# A nanobody against a cupin domain, change by change

The nanobody covers a mixed surface of strands and loops on its target, a cupin type-2 domain-containing protein. Glutamates and aspartates are plentiful there, interspersed with prolines, valines and a few aromatic rings. All structures and binding effects described here are computed, not measured.

Target sequence: MTARQVAQFQAEAVGALVPFGPTEEEPDGVTVAEADFARSVFPHVPFEAARFTVPAGGSSSPDQHAVQEIWVVHAGSGTLEVDGERSLVGPGSLVGFASQAVHEIFADQGEELVVYSFWWSAPHE

Starting nanobody sequence: QVQLVETGGGLVQPGGSLRLSCTASGFTFSDYFMHWVRQAPGKGLEWLSGILDDGSRTFYADSVKGRFTISRDNAKNTLYLQMNSLQPDDTAVYFCAKQGDGPFPKGRRYWGQGTQVTVSS

Numbering runs sequentially along each chain and follows no antibody scheme. The binder meets the target with its three variable loops, CDR1, CDR2 and CDR3, and with part of its framework. Each round changes the best binder so far, called the template, and is judged against it.

## Round 1: L52F/R57G/P103A

Combining L52F and R57G in CDR2 with P103A in CDR3 is expected to hurt. In the template, L52 rests against target V102, R57 forms a salt bridge with target E81, and P103 fits against target H65, E69 and W119. The variant cannot be placed reliably, so its contacts are unknown and no single change can take the blame.

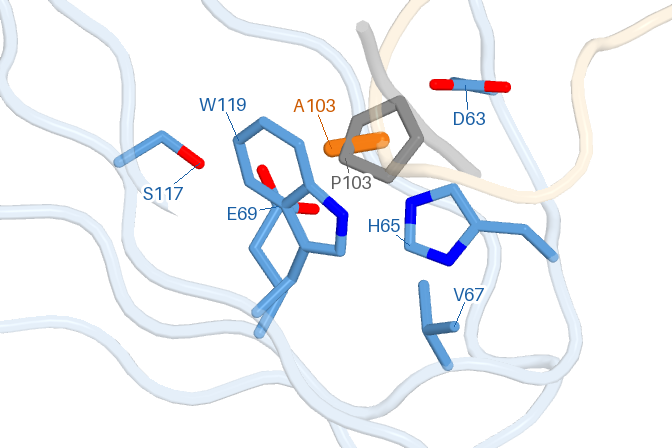
P103A, with the old side chain in gray, the new in orange, and target residues including H65, E69 and W119 in blue. Dashes in these pictures mark polar contacts in a single prediction; the discussion ignores those that don't recur across predictions.

## Round 2: G102K/P103E/R108S

The CDR3 changes G102K/P103E/R108S are also expected to hurt. Beforehand, G102 grazes target H65 and V67, and R108 hydrogen-bonds to target S61. No dependable pose emerges afterwards. A glutamate replacing P103 might be repelled by target E69, but lost glycine flexibility or the missing arginine could matter too.

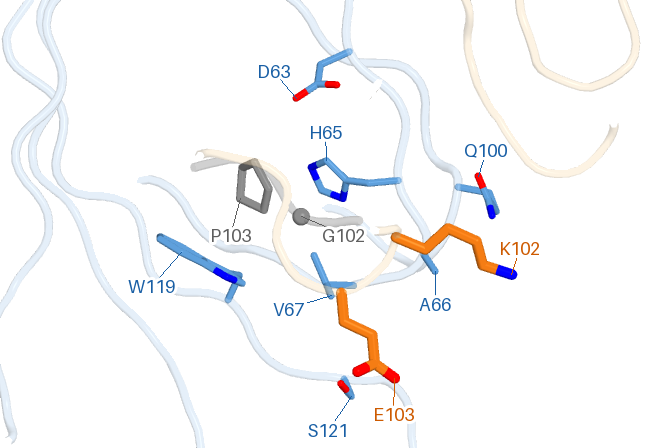
P103E and G102K, laid onto the template's pose, near target D63, H65, V67 and W119.

## Round 3: R57E

On its own, R57E in CDR2 is expected to hurt. It reverses the charge of the side chain that pairs with target E81, with target D83 also nearby. Trading attraction for repulsion is a reasonable explanation, although the variant's placement is too uncertain to confirm it.

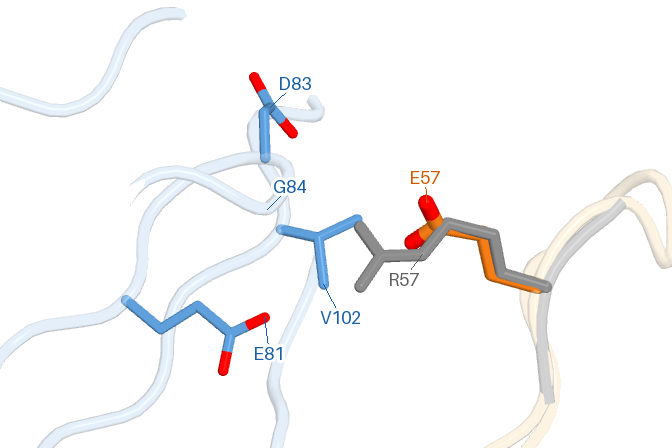
R57E, superimposed on the template's pose, with target E81, D83, G84 and V102.

## Round 4: R57Y/D101Y/G107N

R57Y/D101Y/G107N, spanning CDR2 and CDR3, is expected to hurt. Tyrosine cannot reproduce the salt bridge from R57 to target E81. The other positions contribute little contact in the template: D101 skims target H65, A66 and V67, and G107 has no regular partner. Again the modelled complex is unreliable, leaving the cause open.

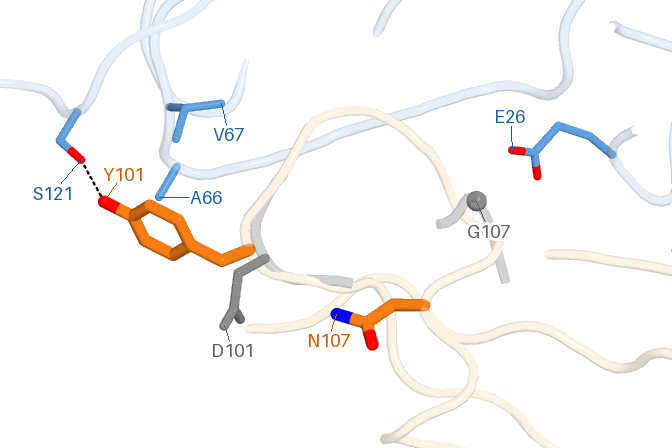
D101Y and G107N with target E26, A66, V67 and S121.

## Round 5: D53N

D53N in CDR2 is expected to help greatly, and the variant becomes the template. The aspartate lightly touches target Q64 and Q100, while the asparagine brushes only Q64. Elsewhere, the backbones of binder L45 and W47 gain hydrogen bonds to target D28.

The local contacts do not explain so large an effect. Asparagine is nearly the same shape as aspartate but neutral, so one inference is that shedding a negative charge eases the approach to an acidic surface.

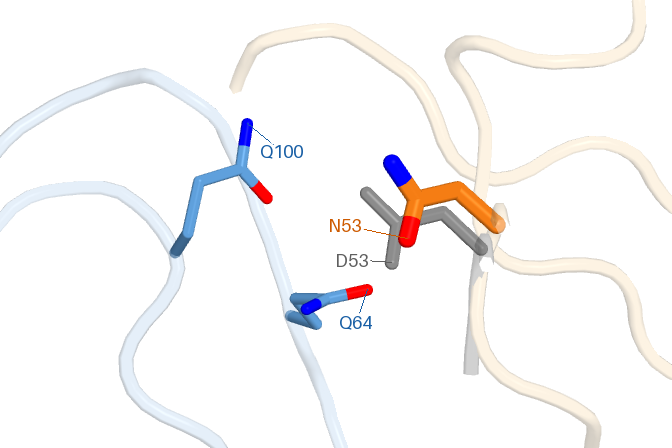
D53N beside target Q64 and Q100.

## Round 6: Q99A

Trimming a CDR3 side chain with Q99A is expected to hurt. Glutamine hydrogen-bonds to target D63, whereas alanine has no polar side chain and only grazes target Q64. Gains elsewhere, between binder R57 and target E81 and between binder K106 and target E26, apparently do not compensate.

The framework's hydrogen bonds to target D28 also disappear. They lie away from the changed residue, a reminder that one substitution can alter contacts across a modelled interface.

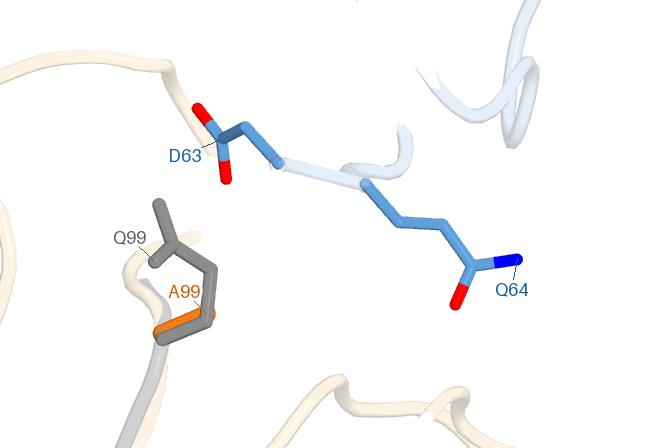
Q99A beside target D63 and Q64.

## Round 7: G107K

G107K in CDR3 is expected to hurt. Where glycine has no lasting contact, lysine makes a salt bridge with target E24 and a backbone hydrogen bond to target E26. The binder framework exchanges its bonds to target D28 for one to target P27. These contacts look reasonable and do not account for the outcome: an added salt bridge need not improve a design.

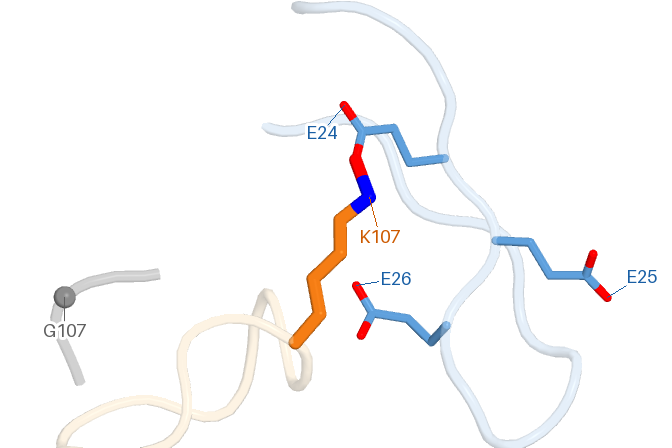
G107K near target E24, E25 and E26, with the old binder laid onto the new pose.

## Round 8: R109F

The CDR3 change R109F is expected to hurt badly. Arginine's salt bridge with target E26 gives way to a ring lying against target P27. The bonds to target D28 vanish, as does the packing of binder F59 against target V102. The lost charge may contribute, or the bulky ring may draw the binder into a poorer fit.

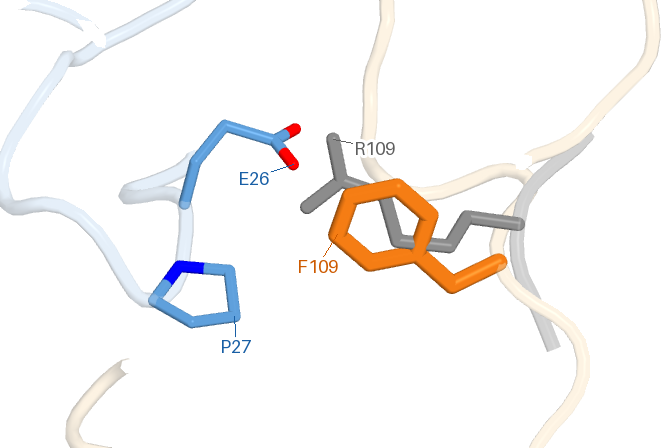
R109F with target E26 and P27.

## Round 9: P103K/F104I/K106V

Rewriting the middle of CDR3 with P103K/F104I/K106V is expected to hurt considerably. The new K103 lies against target F52, S117 and W119, and the V106 backbone bonds to target E26. However, F104 in the template presses on target V32 and F52, while isoleucine merely skims target E34 and W119. Losing that aromatic packing is a plausible cost, though this round does not isolate it.

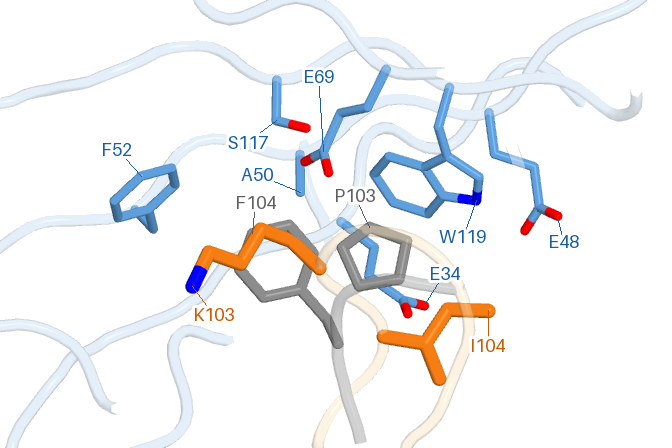
P103K and F104I among target E34, F52, E69, S117 and W119.

## Round 10: F33H

In CDR1, F33H is expected to hurt severely. Phenylalanine covers the target loop at P62, D63 and Q64, and with histidine the binder has no trustworthy placement. Histidine keeps a ring but is smaller and more polar, which suggests that this position benefits from a nonpolar surface.

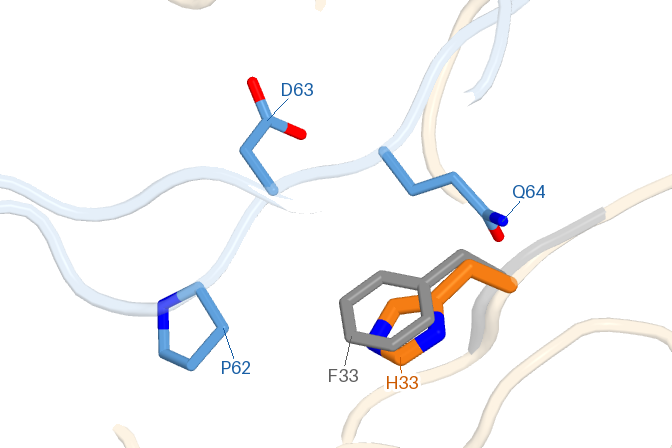
F33H, overlaid on the template's pose, with target P62, D63 and Q64.

## Round 11: H35R/D101A/F104N

Together, H35R in CDR1 and D101A/F104N in CDR3 are expected to hurt a great deal. Histidine only brushes target P62, while arginine bonds to its backbone and pairs with target D63. Binder Q99, though, loses its own bond to D63, and A101 just grazes target V67. N104 gives up phenylalanine's packing on target V32 and F52, again hinting that this hydrophobic patch needs covering.

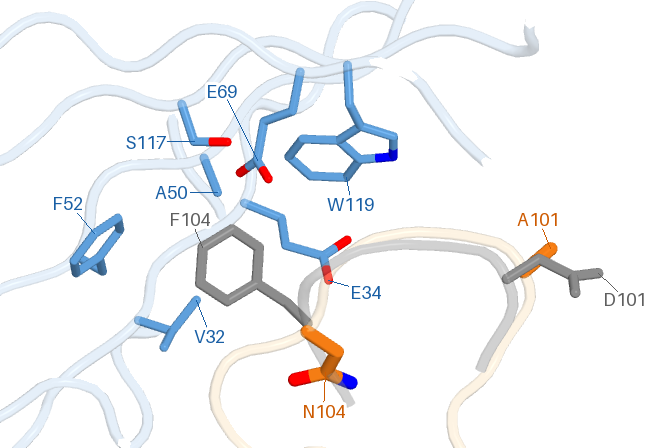
F104N and D101A with target residues including V32, A50, F52 and W119.

## Round 12: F33M

F33M in CDR1 is expected to help, and it joins D53N in the template. Methionine covers target P62, D63 and Q64 just as phenylalanine does, and binder N53 gains a hydrogen bond to Q64. A flexible, nonpolar side chain may mould itself to the loop and let CDR2 settle beside it. Read alongside F33H, this suggests that hydrophobic character matters more here than a ring.

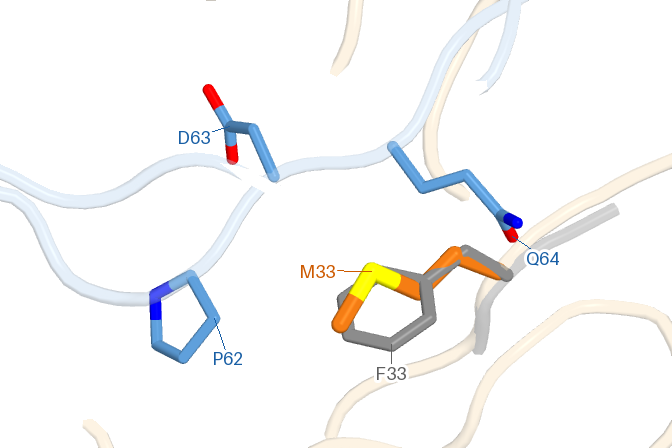
F33M against target P62, D63 and Q64.

## Round 13: P103F

Placing an aromatic ring in CDR3 through P103F is expected to hurt. Proline sits against target H65, E69 and W119, but phenylalanine reaches target V32, F52 and W71, and the binder shifts. Its framework gains contact around target P27 while its F59 leaves target V102. The new ring may compete for the patch that binder F104 already uses.

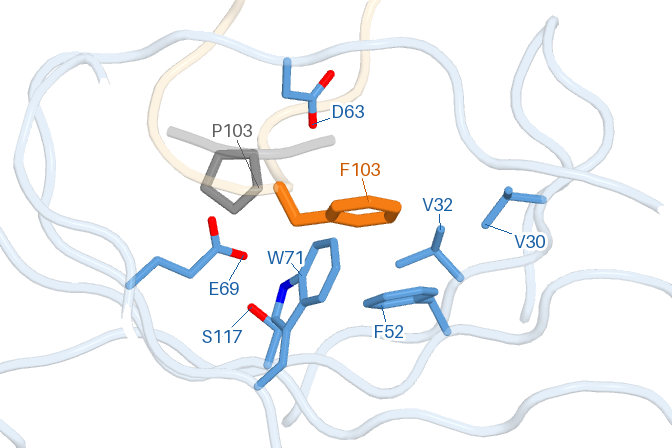
P103F among target V32, F52, E69 and W71.

## Round 14: N53G/F59Y/P103D

N53G/F59Y in CDR2, combined with P103D in CDR3, is expected to hurt substantially. Glycine loses asparagine's hydrogen bonding to target Q64, while tyrosine preserves the packing on target P62 and V102. D103 still touches target H65 and W119 but brings its negative charge close to target D63 and E69. Both that repulsion and the lost hold on Q64 are likely costs.

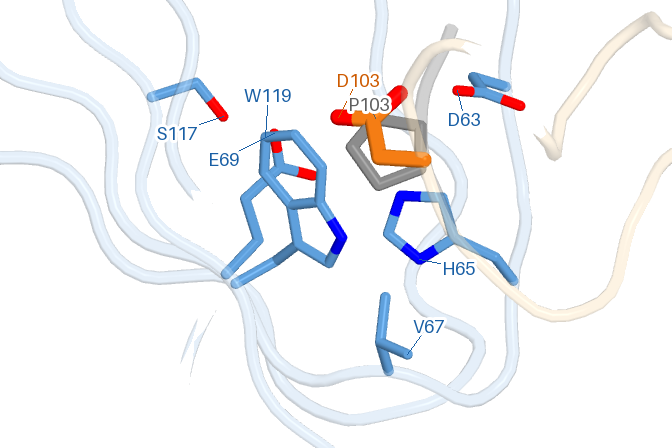
P103D near target D63, H65, E69 and W119.

## Round 15: L52T/P105L/K106R

L52T/P105L/K106R, across CDR2 and CDR3, is expected to make little difference, so the template stays. Threonine keeps leucine's contact with target Q64 but not with target V102. Binder position 105 leaves target E34 and grazes target E26, while R106 replaces a backbone hydrogen bond to E34 with packing and a salt bridge. Gains and losses may cancel, or these positions may simply be tolerant.

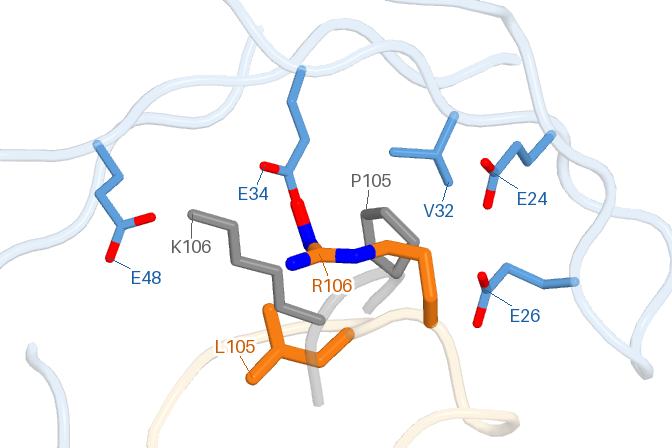
K106R and P105L with target E24, E26, E34 and E48.

## Round 16: F59L

The CDR2 change F59L is expected to hurt sharply. Phenylalanine spans target P62 and V102, whereas leucine reaches only P62. Binder W47 also loses its packing on target S61, and the bonds to target D28 go. Since leucine is hydrophobic too, the breadth of the ring is probably what this position needs.

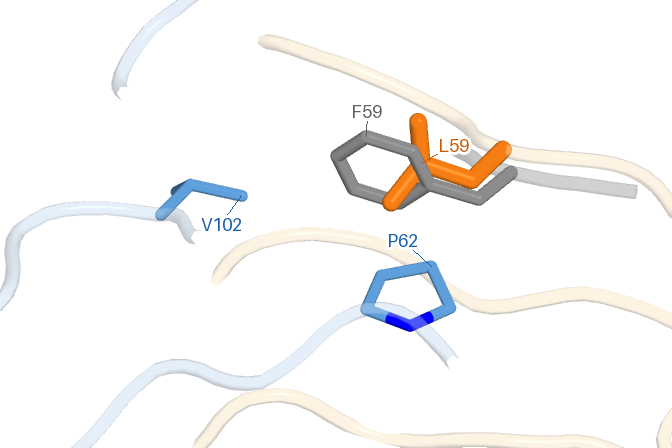
F59L with target P62 and V102.

## Round 17: F104R

Introducing a charge into CDR3 with F104R is expected to hurt heavily. Phenylalanine lies against target E26, V30, V32 and F52. Arginine keeps the V30 contact, forms salt bridges with target E26 and D28, and hydrogen-bonds to target S61, but abandons V32 and F52. Even on an acidic target, charge pairing seems a poor substitute for burying nonpolar surface.

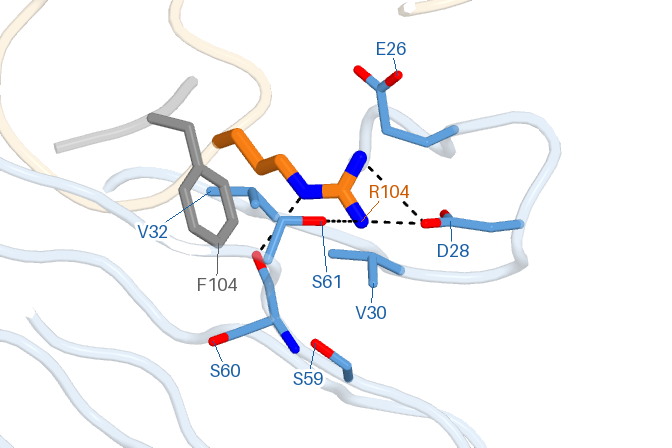
F104R among target E26, D28, V30, V32 and S61.

## Round 18: P105L/G107K/R109G

The CDR3 combination P105L/G107K/R109G is expected to help and is carried forward. R109 gives up its salt bridges with target E24 and E26, and glycine makes no steady contact in their place. The backbones of L105 and K107 now bond to E26, and K107 rests on target E34, as P105 does in the old template. The framework trades its bonds to target D28 for a backbone bond to target P27 and more packing, so the D28 bonds appear dispensable.

Context seems to matter, since G107K alone is expected to hurt on an earlier template. Perhaps glycine at binder position 109 lets the loop rearrange in a way that arginine or phenylalanine does not, but no variant separates the contributions.

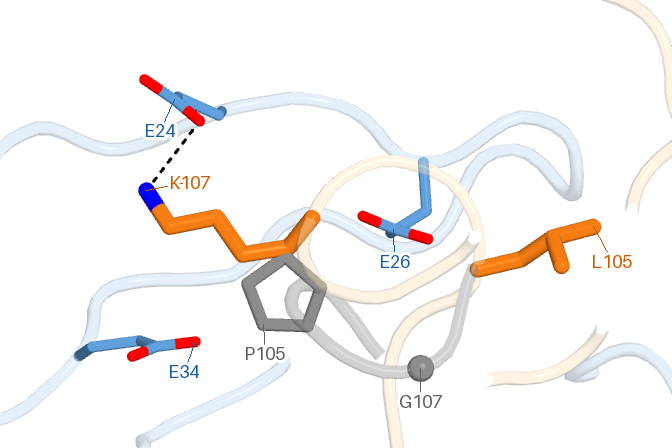
P105L and G107K near target E24, E26 and E34, with the old binder laid onto the new pose.

## The resulting design

The best design of the series carries F33M/D53N/P105L/G107K/R109G. It is predicted to bind far better than the starting nanobody, and its interface is modelled with confidence.

Final sequence: QVQLVETGGGLVQPGGSLRLSCTASGFTFSDYMMHWVRQAPGKGLEWLSGILNDGSRTFYADSVKGRFTISRDNAKNTLYLQMNSLQPDDTAVYFCAKQGDGPFLKKRGYWGQGTQVTVSS

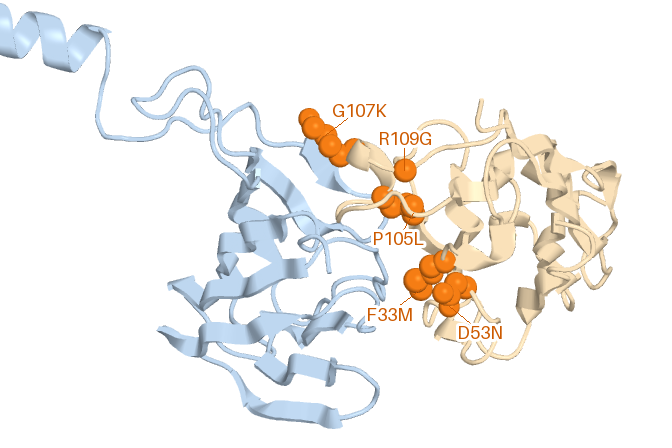
The whole final complex, with the target in pale blue, the binder in pale orange and side chains that differ from the start as orange spheres.

## What this target wants from a binder

The predictions favor nonpolar contact at the centre of the site: an aromatic F104 over target V32, A50, F52 and W119, and a compact P103 against target H65 and W119. Along the target loop from P62 to Q64, they favor a flexible, hydrophobic M33, a broad F59 ring that also reaches target V102, and neutral amides at N53 and Q99 to bond with target Q64 and D63, respectively. Binder framework residues V37, L45, W47 and W111 gather around target P27.

Around that packing, the favored design pairs R57 with target E81 and R108 with target E34 and E48, and offers the backbone of residues 105 to 107 to target E26. That stretch is best judged together with binder position 109.

The predictions argue against acidic side chains at binder positions 53, 57 and 103, a polar ring at 33, a bulky ring at 103 or 109, and removing the ring at 59 or 104. Above all, they favor keeping the hydrophobic patch covered over gaining extra salt bridges.